Editing a nanobody against a bacterial HNH domain-containing protein

The target is an HNH domain-containing protein from Microbacteriaceae, possibly just one domain of it: MAGRDKSTKARQFRADMKAIWQAINQACGICGQATIDWDAPPNQPDSFELDHIHPLVRRPDLEFEPSNVRPSHHRCNRSRGAGRPMAVVGETSEAW

The starting binder is a 122-residue nanobody: QVQLVESGGGVVQAGGSLRLSCAASGSFLSNQIVAWYRQAPGNVRRLVAAISGRDGSTNYEDSVRGRFTISRDNAENTVSLQMNSLKPEDTAIYYCNVYEKRNGLLSLLHSWGQGTQVTVSS

Modelled complex:
């Protein structure tokens, strides 16, 4: 598949997932808080990031699997990438 | 695997109404979210409306709020999108899909289909 076609598919997948996560106010998959600022510009602390649970470098076959992605705060995503997985956040009760 | 059948598209004049249907072969479950999306030519697919299986709560894109109504009929295993006061800007291919939520993660129950065309003439 040409790189442009894959880039278009990646953009569409991100948009589809962001839209449904925003509609249900999905909690950050890293810290568990439902405080993502869905309208913020990129690279703000609370701005939305799409996080691949199994990284693309290890599992490129899961790039477009909804069950392999979660929304996160930019700050939480940056913190996780700095080396250590975040500890399991305490039990979060969120609506289905 | 839930199988979904989209229907109800067509051509209408501005101000008209259409009712789209998303029919499943099995029951919709409480951990599922049914969503309608649309894609106009040259644009990304965008969410139009979603309905939660848990409590029936709904969410709408701002441009359709007050004009479109998503509803679920569990007896008929359908989710409908009633579209009133249609505008030329609503012209798009409309898609439905179902997400299942488990352990804070969503999974899609089927691949994106062909959709159903809605065309609103001015």
């Amino acid at each position: 598949m040409a790189g442009r076609d894959k880039s278009t598919k990646a953009r569409q997948f991100r948009a589809d997932m962001k839209a449904i996560w925003q509609a249900i106010n999905q909690a950050c998959g890293i810290c568990g808080q439902a405080t993502i600022d869905w309208d913020a510009p990129p690279n703000q602390p609370d701005s939305f990031e799409l996080d691949h649970i199994h990284p693309l470098v290890r599992r490129p076959d899961l790039e477009f699997e909804p069950s392999n992605v979660r929304p996160s705060h930019h700050r939480c995503n940056r913190s996780r990438g700095a080396g250590r997985p975040m500890a399991v956040v305490g039990e979060t009760s969120e609506a289905w | 695997q839930v199988q979904l059948v989209e229907s109800g598209g067509g051509v209408v004049q501005a101000g008209g109404s259409l009712r789209l249907s998303c029919a499943a072969s099995g029951s919709f479950l409480s951990n599922q979210i049914v969503a309608w999306y649309r894609q106009a030519p040259g644009n990304v697919r965008r969410l139009v409306a979603a309905i939660s299986g848990r409590d029936g709560s709904t969410n709408y894109e701002d441009s359709v709020r007050g004009r479109f109504t998503i509803s679920r009929d569990n007896a008929e295993n359908t989710v409908s999108l009633q579209m009133n006061s249609l505008k030329p800007e609503d012209t798009a291919i409309y898609y439905c899909n179902v997400y299942e939520k488990r352990n804070g993660l969503l999974s899609l129950l089927h691949s994106w289909g062909q959709g159903t065309q809605v065309t609103v003439s001015s």

The site centres on a target helix carrying Gln12, Asp16, Ala19, Ile20, Ala23 and Ile24, with Gln26, Ile53, Pro66 and Ser67 in nearby loops. The nanobody meets it with framework residues as well as its CDR loops. Numbering is sequential along each chain and follows no antibody scheme. All structures and effects here are computed, not measured, with each effect judged by comparing predicted interfaces.

The first mutant, Asn31→Ile, is predicted to leave binding about the same. Neither side chain at this CDR1 position makes steady contact with the target, so the added hydrophobic surface has no partner. The pose shifts, trading some framework contacts for others, and the starting design stays.

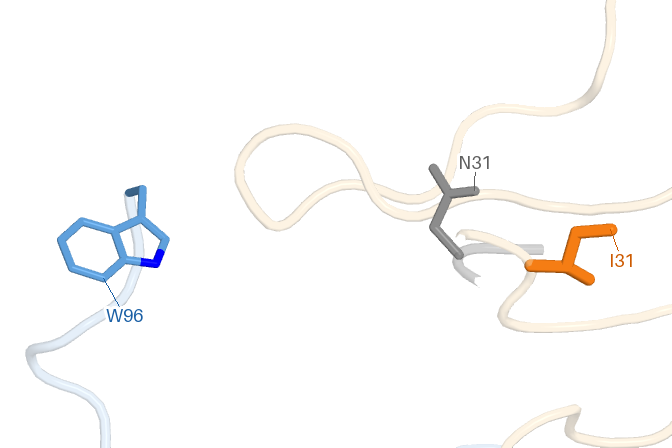
Asn31→Ile near target Trp96, with the old side chain gray, the new one orange and target residues blue. Throughout, dashed lines are the polar contacts of just the one model drawn; the text counts only contacts that most of the models share.

Asn31→Thr with Tyr99→Asn is expected to hurt badly, and the complex can no longer be placed reliably. In CDR3, Tyr99 lies against target Ile20, a hydrophobic contact that a short, polar asparagine would struggle to replace. Since position 31 tolerates isoleucine, losing the ring is the likelier cause, though neither edit is tested alone.

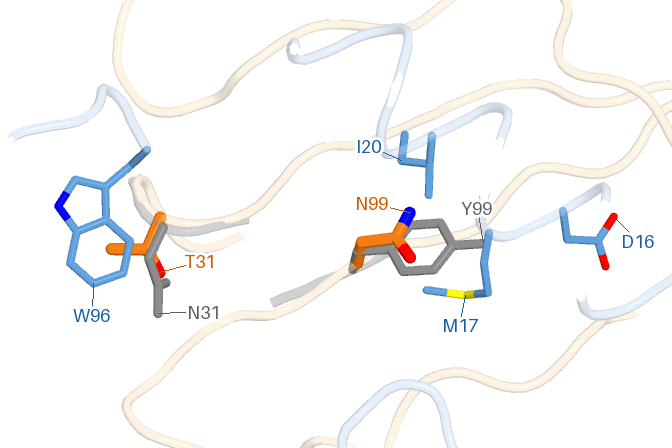
Asn31→Thr and Tyr99→Asn overlaid on the earlier pose, with target Asp16, Met17, Ile20 and Trp96.

Pairing Leu106→Ser with Ser107→Asp in CDR3 is predicted to impair binding severely. Leu106 normally nestles against target Ile20, Trp21 and Ile24 while its backbone hydrogen-bonds to that of target Ser67, whereas Ser107 only grazes Pro66 and Ser67. The mutant has no trustworthy pose. Serine probably leaves the hydrophobic patch uncovered, and the new charge next door may add to the cost.

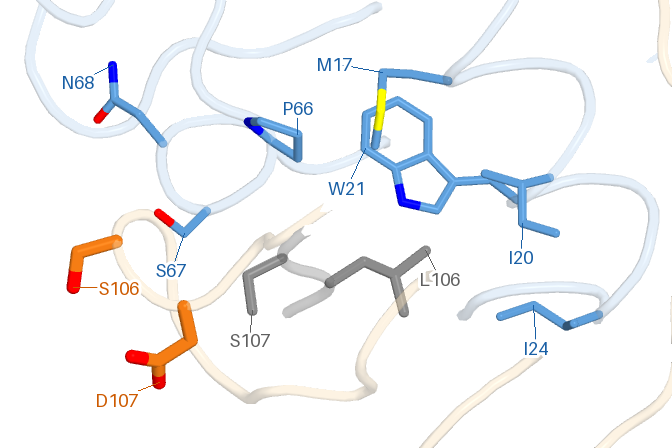
Leu106→Ser and Ser107→Asp overlaid on the earlier pose, with target Ile20, Trp21, Ile24, Pro66 and Ser67.

Arg54→Pro together with Ser107→Thr is expected to help. Proline gives up the contact that CDR2's Arg54 makes with target Trp96, and Thr107 just brushes target Ser67. The pose shifts so that framework Val44 and Arg46 take over from Arg45 at target Gln12, with Arg46 supplying a hydrogen bond. Proline may stiffen CDR2 in a useful shape, but the credit cannot be divided. Both edits carry forward as the best design so far.

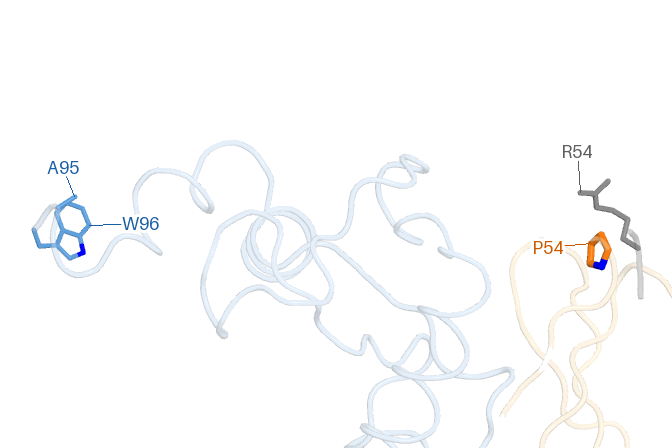
Arg54→Pro, with target Ala95 and Trp96.

A large loss of binding is predicted for Ser52→Ile with Lys101→Glu. In CDR2, position 52 goes from skimming target Ile24 to pressing on Ala23, while in CDR3 the glutamate drops the lysine's hydrogen bond to target Gln26. The pose moves, and binder Asn59 loses its hold on target Ala19 and Ala23. Extra bulk against the helix could be responsible, as could the charge reversal.

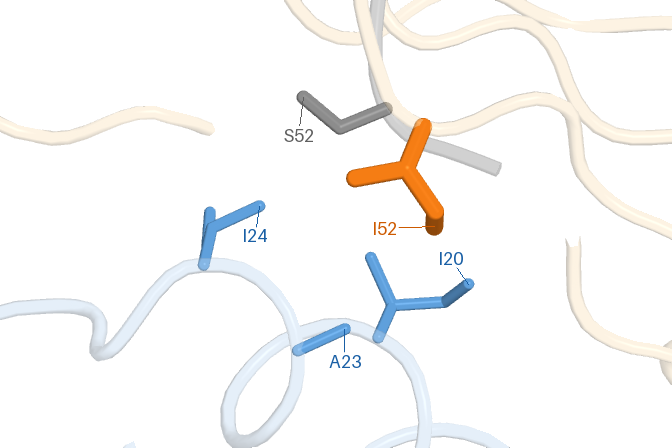
Ser52→Ile, with target Ile20, Ala23 and Ile24.

Thr58→Met plus Gly104→Thr is also expected to hurt a great deal. Position 58 in CDR2 hardly reaches target Ala23 with either side chain. In CDR3, the backbone of Gly104 hydrogen-bonds to target Gln26, but threonine makes only glancing contact with Gln26 and Gly29. Glycine can adopt backbone angles that a branched residue resists, which may be what that bond requires.

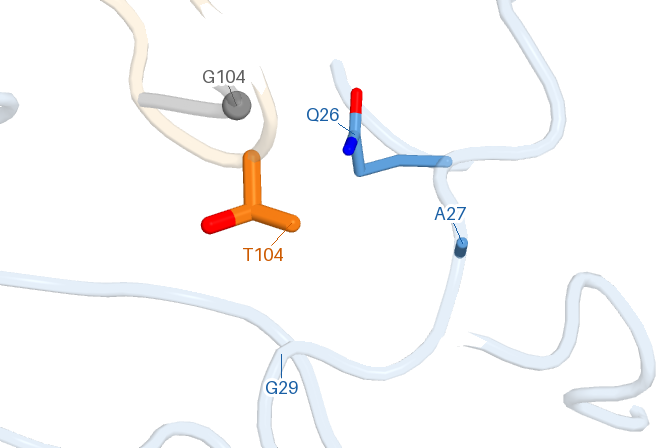
Gly104→Thr, with target Gln26, Ala27 and Gly29.

The CDR3 pair Leu105→His and Leu108→Val is predicted to impair binding sharply. Leu105 rests on target Ile53, a good match of two aliphatic side chains, whereas the more polar histidine lies against target Arg70. Position 108 stays at the fringe of target Pro66, so the exchange at 105 looks the more important.

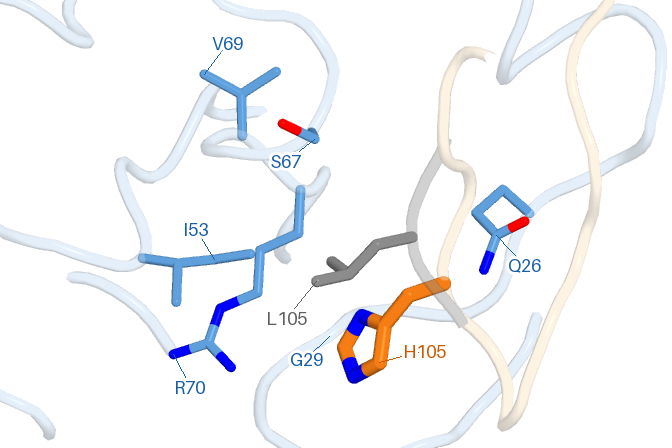
Leu105→His, with target Ile53, Ser67, Val69 and Arg70.

On its own, Ser57→Glu in CDR2 is expected to hurt. The serine's faint touch on target Ala23 disappears, and glutamate finds no partner. Farther away, target Gln12 passes from binder Val44 and Arg46 back to Arg45. The local contacts do little to explain the loss.

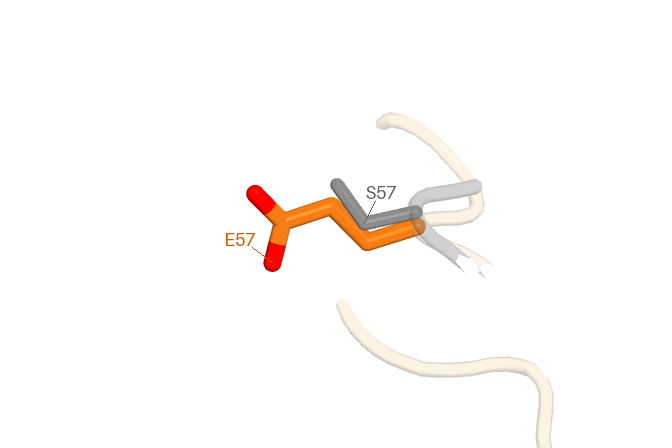
Ser57→Glu, with the old binder overlaid on the new pose and no target residue near enough to draw.

With Gly104→Gln and Leu108→Phe, predicted binding falls steeply and no dependable pose remains. This again removes the glycine whose backbone bonds to target Gln26, while putting a large ring where leucine only skirts target Pro66. Either could disturb CDR3, though glycine replacement has now accompanied a large loss twice.

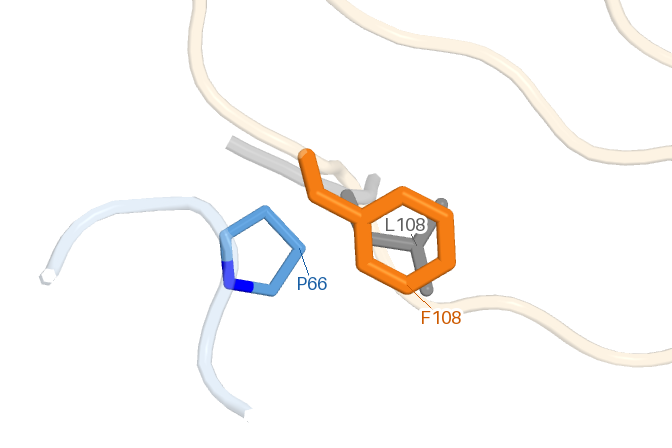
Leu108→Phe overlaid on the earlier pose, with target Pro66.

The single edit Gly53→Ile is predicted to improve binding. This CDR2 position makes no steady target contact before or after, so the contacts offer no explanation. Perhaps isoleucine restricts the loop next to Pro54. The edit is kept in the best design so far.

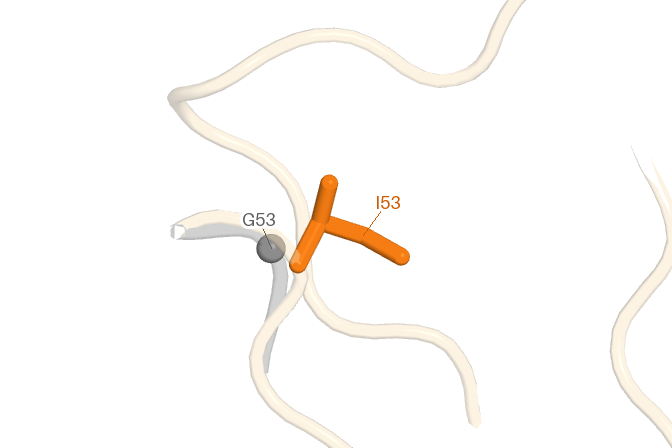
Gly53→Ile in the binder, with no target residue near enough to draw.

Combining Lys101→Tyr and Leu105→Glu is expected to hurt considerably. Tyrosine keeps a hydrogen bond to target Gln26 and also leans against it. Glutamate, however, abandons the leucine's contact with target Ile53 and scarcely reaches Ser67. As with histidine, a polar residue at 105 seems a poor substitute, although the tyrosine cannot be cleared.

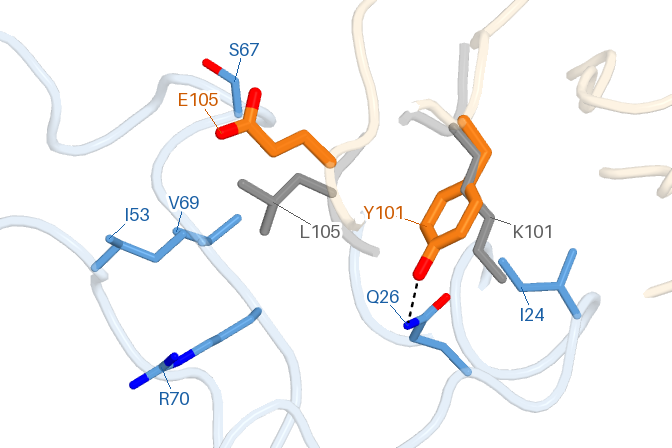
Lys101→Tyr and Leu105→Glu, with target Ile24, Gln26, Ile53 and Ser67.

Lys101→Leu alone makes no appreciable difference to predicted binding. Leucine cannot make the hydrogen bond to target Gln26 and only brushes that residue and Ile24. The bond therefore appears dispensable, and its loss is unlikely to explain the earlier Glu101 mutant by itself. Lysine stays for now.

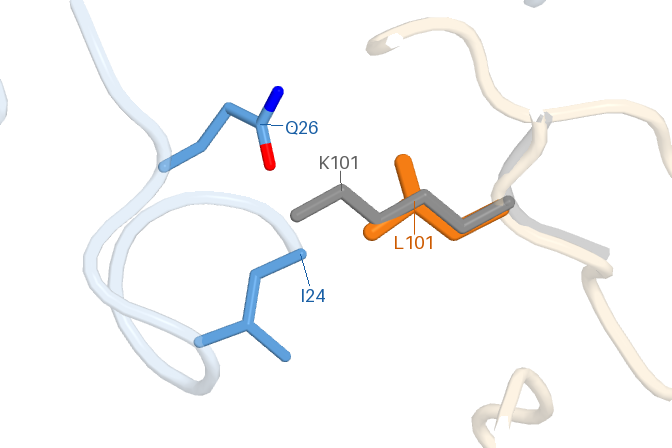
Lys101→Leu, with target Ile24 and Gln26.

Ala50→Leu in CDR2 is predicted to impair binding greatly. Alanine sits just at the edge of target Ile20, while leucine packs against both Ile20 and Ala23. Despite that added contact, binder Asn59 loses target Ala19 and Ala23, and Lys101 loses target Gln26. The larger side chain probably acts as a wedge where the helix needs to lie close.

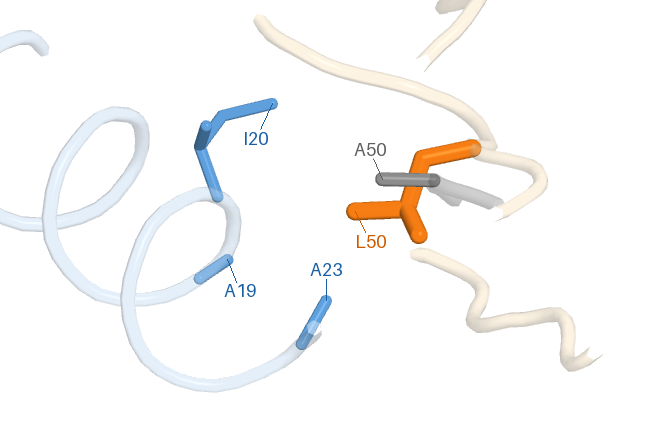
Ala50→Leu, with target Ala19, Ile20 and Ala23.

For Leu108→Arg, the expected effect is roughly neutral. Arginine lies more fully against target Pro66 than leucine does, with no net gain. This peripheral position evidently can accept a long, charged side chain, but the edit is not kept.

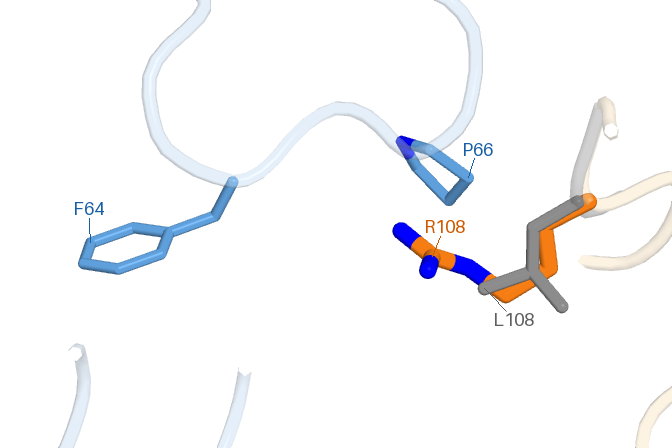
Leu108→Arg, with target Phe64 and Pro66.

Ser57→Asp with Leu108→Gly is expected to hurt substantially. Like glutamate before it, aspartate loses the light contact with target Ala23, and Gly108 is only marginally near target Pro66 and Ser67. The pose shifts, breaking binder Asn59's hydrogen bond to target Ala19. An acid at 57 may again be unfavorable, and glycine may loosen CDR3.

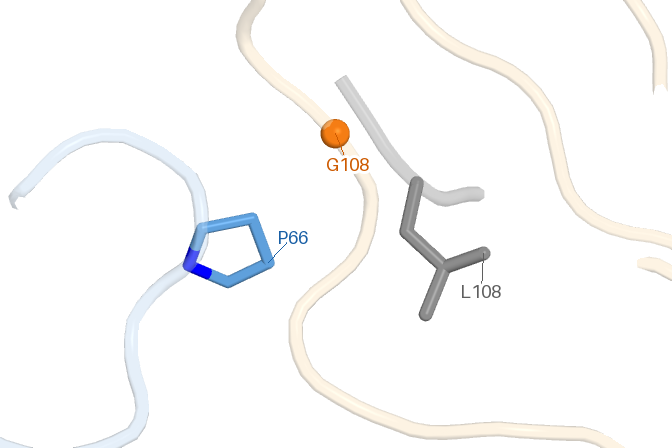
Leu108→Gly, with target Pro66.

Lys101→Leu returns alongside His110→Asn, and the pair is predicted to improve binding. Leu101 now settles onto target Ile24 in place of the lysine's bond to Gln26, and binder Leu106 gains contact with target Ile20. Position 110 in CDR3 has no steady target contact either way. Because Leu101 alone is neutral in the same background, the gain appears to need Asn110, perhaps through the loop's shape, though Asn110 is never tested alone. Both edits join the best design so far.

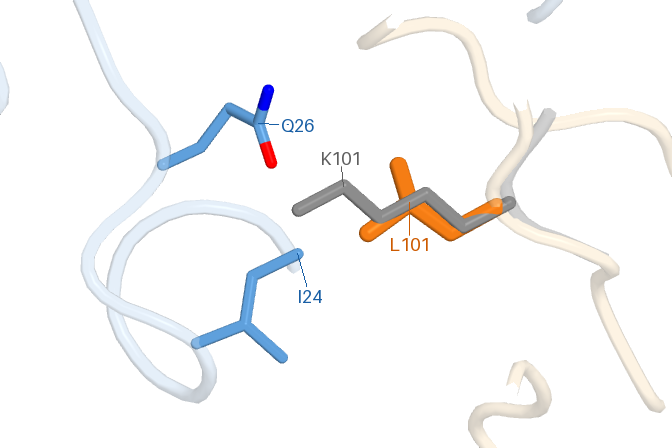
Lys101→Leu, with target Ile24 and Gln26.

Ala50→Trp with Tyr99→Gln is expected to do serious harm, leaving no credible pose. Tryptophan is bulkier still than the leucine that fared poorly at 50, where alanine sits close to target Ile20 and Ala23. Glutamine meanwhile removes the ring resting on target Ile20 and Pro66. Either edit might be enough.

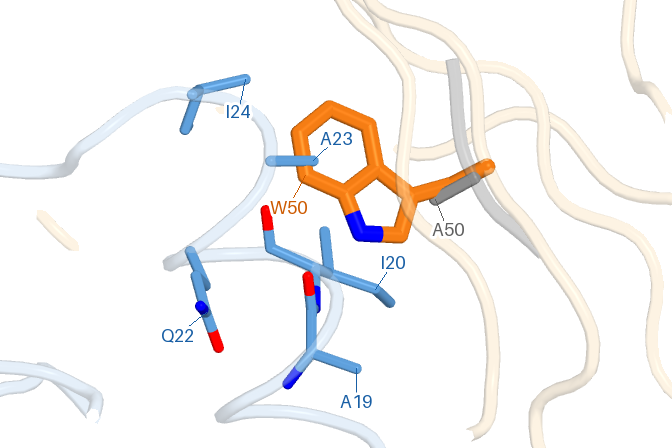
Ala50→Trp overlaid on the earlier pose, with target Ala19, Ile20, Ala23 and Ile24.

Asn59→Ile in CDR2 is predicted to impair binding by a wide margin. Asparagine hydrogen-bonds to the backbone of target Ala19 and lies against Ala23. Isoleucine spreads over Ala19, Ile20 and Ala23 but cannot make that bond, and binder Tyr37, Val44 and Leu101 lose their respective contacts with target Asp16, Thr8 and Ile24. A new salt bridge from binder Arg46 to target Asp16 does not compensate. The asparagine's bond probably helps position the whole helix.

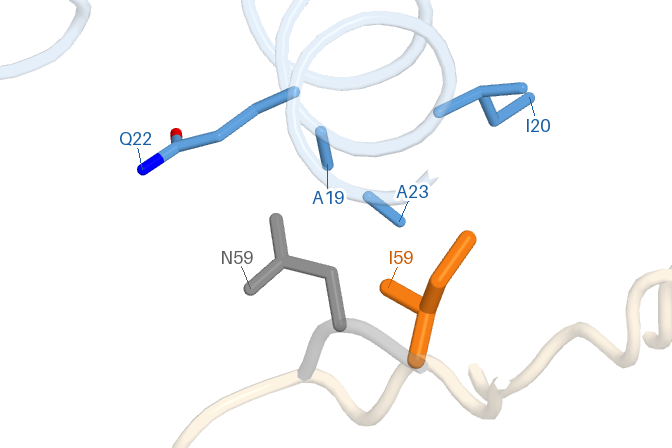
Asn59→Ile, with target Ala19, Ile20, Gln22 and Ala23.

The best design overall carries Gly53→Ile, Arg54→Pro, Lys101→Leu, Ser107→Thr and His110→Asn. Its modelled interface is confident, and it is predicted to bind far better than the start.

Its sequence is: QVQLVESGGGVVQAGGSLRLSCAASGSFLSNQIVAWYRQAPGNVRRLVAAISIPDGSTNYEDSVRGRFTISRDNAENTVSLQMNSLKPEDTAIYYCNVYELRNGLLTLLNSWGQGTQVTVSS

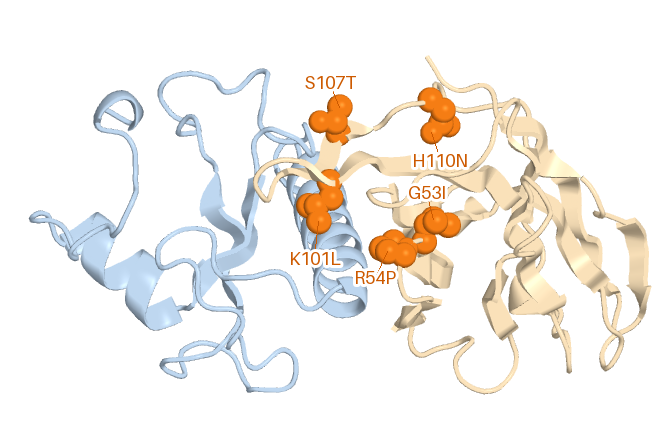
The final complex, with the target pale blue, the binder pale orange and the changed side chains as orange spheres.

The predictions favor a binder that covers the hydrophobic face of this target's helix without crowding it. That means an aromatic Tyr99 and an aliphatic Leu106 on target Ile20, Ile33 and Leu101 on target Ile24, and Leu105 on target Ile53. Framework Tyr37, Val44, Arg46 and Leu47 follow the helix along target Thr8, Gln12 and Asp16. The favored polar anchors are Asn59 bonding to the backbone of target Ala19 and the backbone link from Leu106 to target Ser67, with a small alanine at 50 and probably a glycine at 104.

They disfavor bulk at binder position 50, an acid at 57 and a hydrophobic replacement for Asn59. On the evidence of paired edits, polar substitutions at 99, 105 and 106 are also best avoided. Added contact alone does not ensure a predicted gain, and loop positions that make no steady target contact, such as binder 53 and 110, are worth exploring.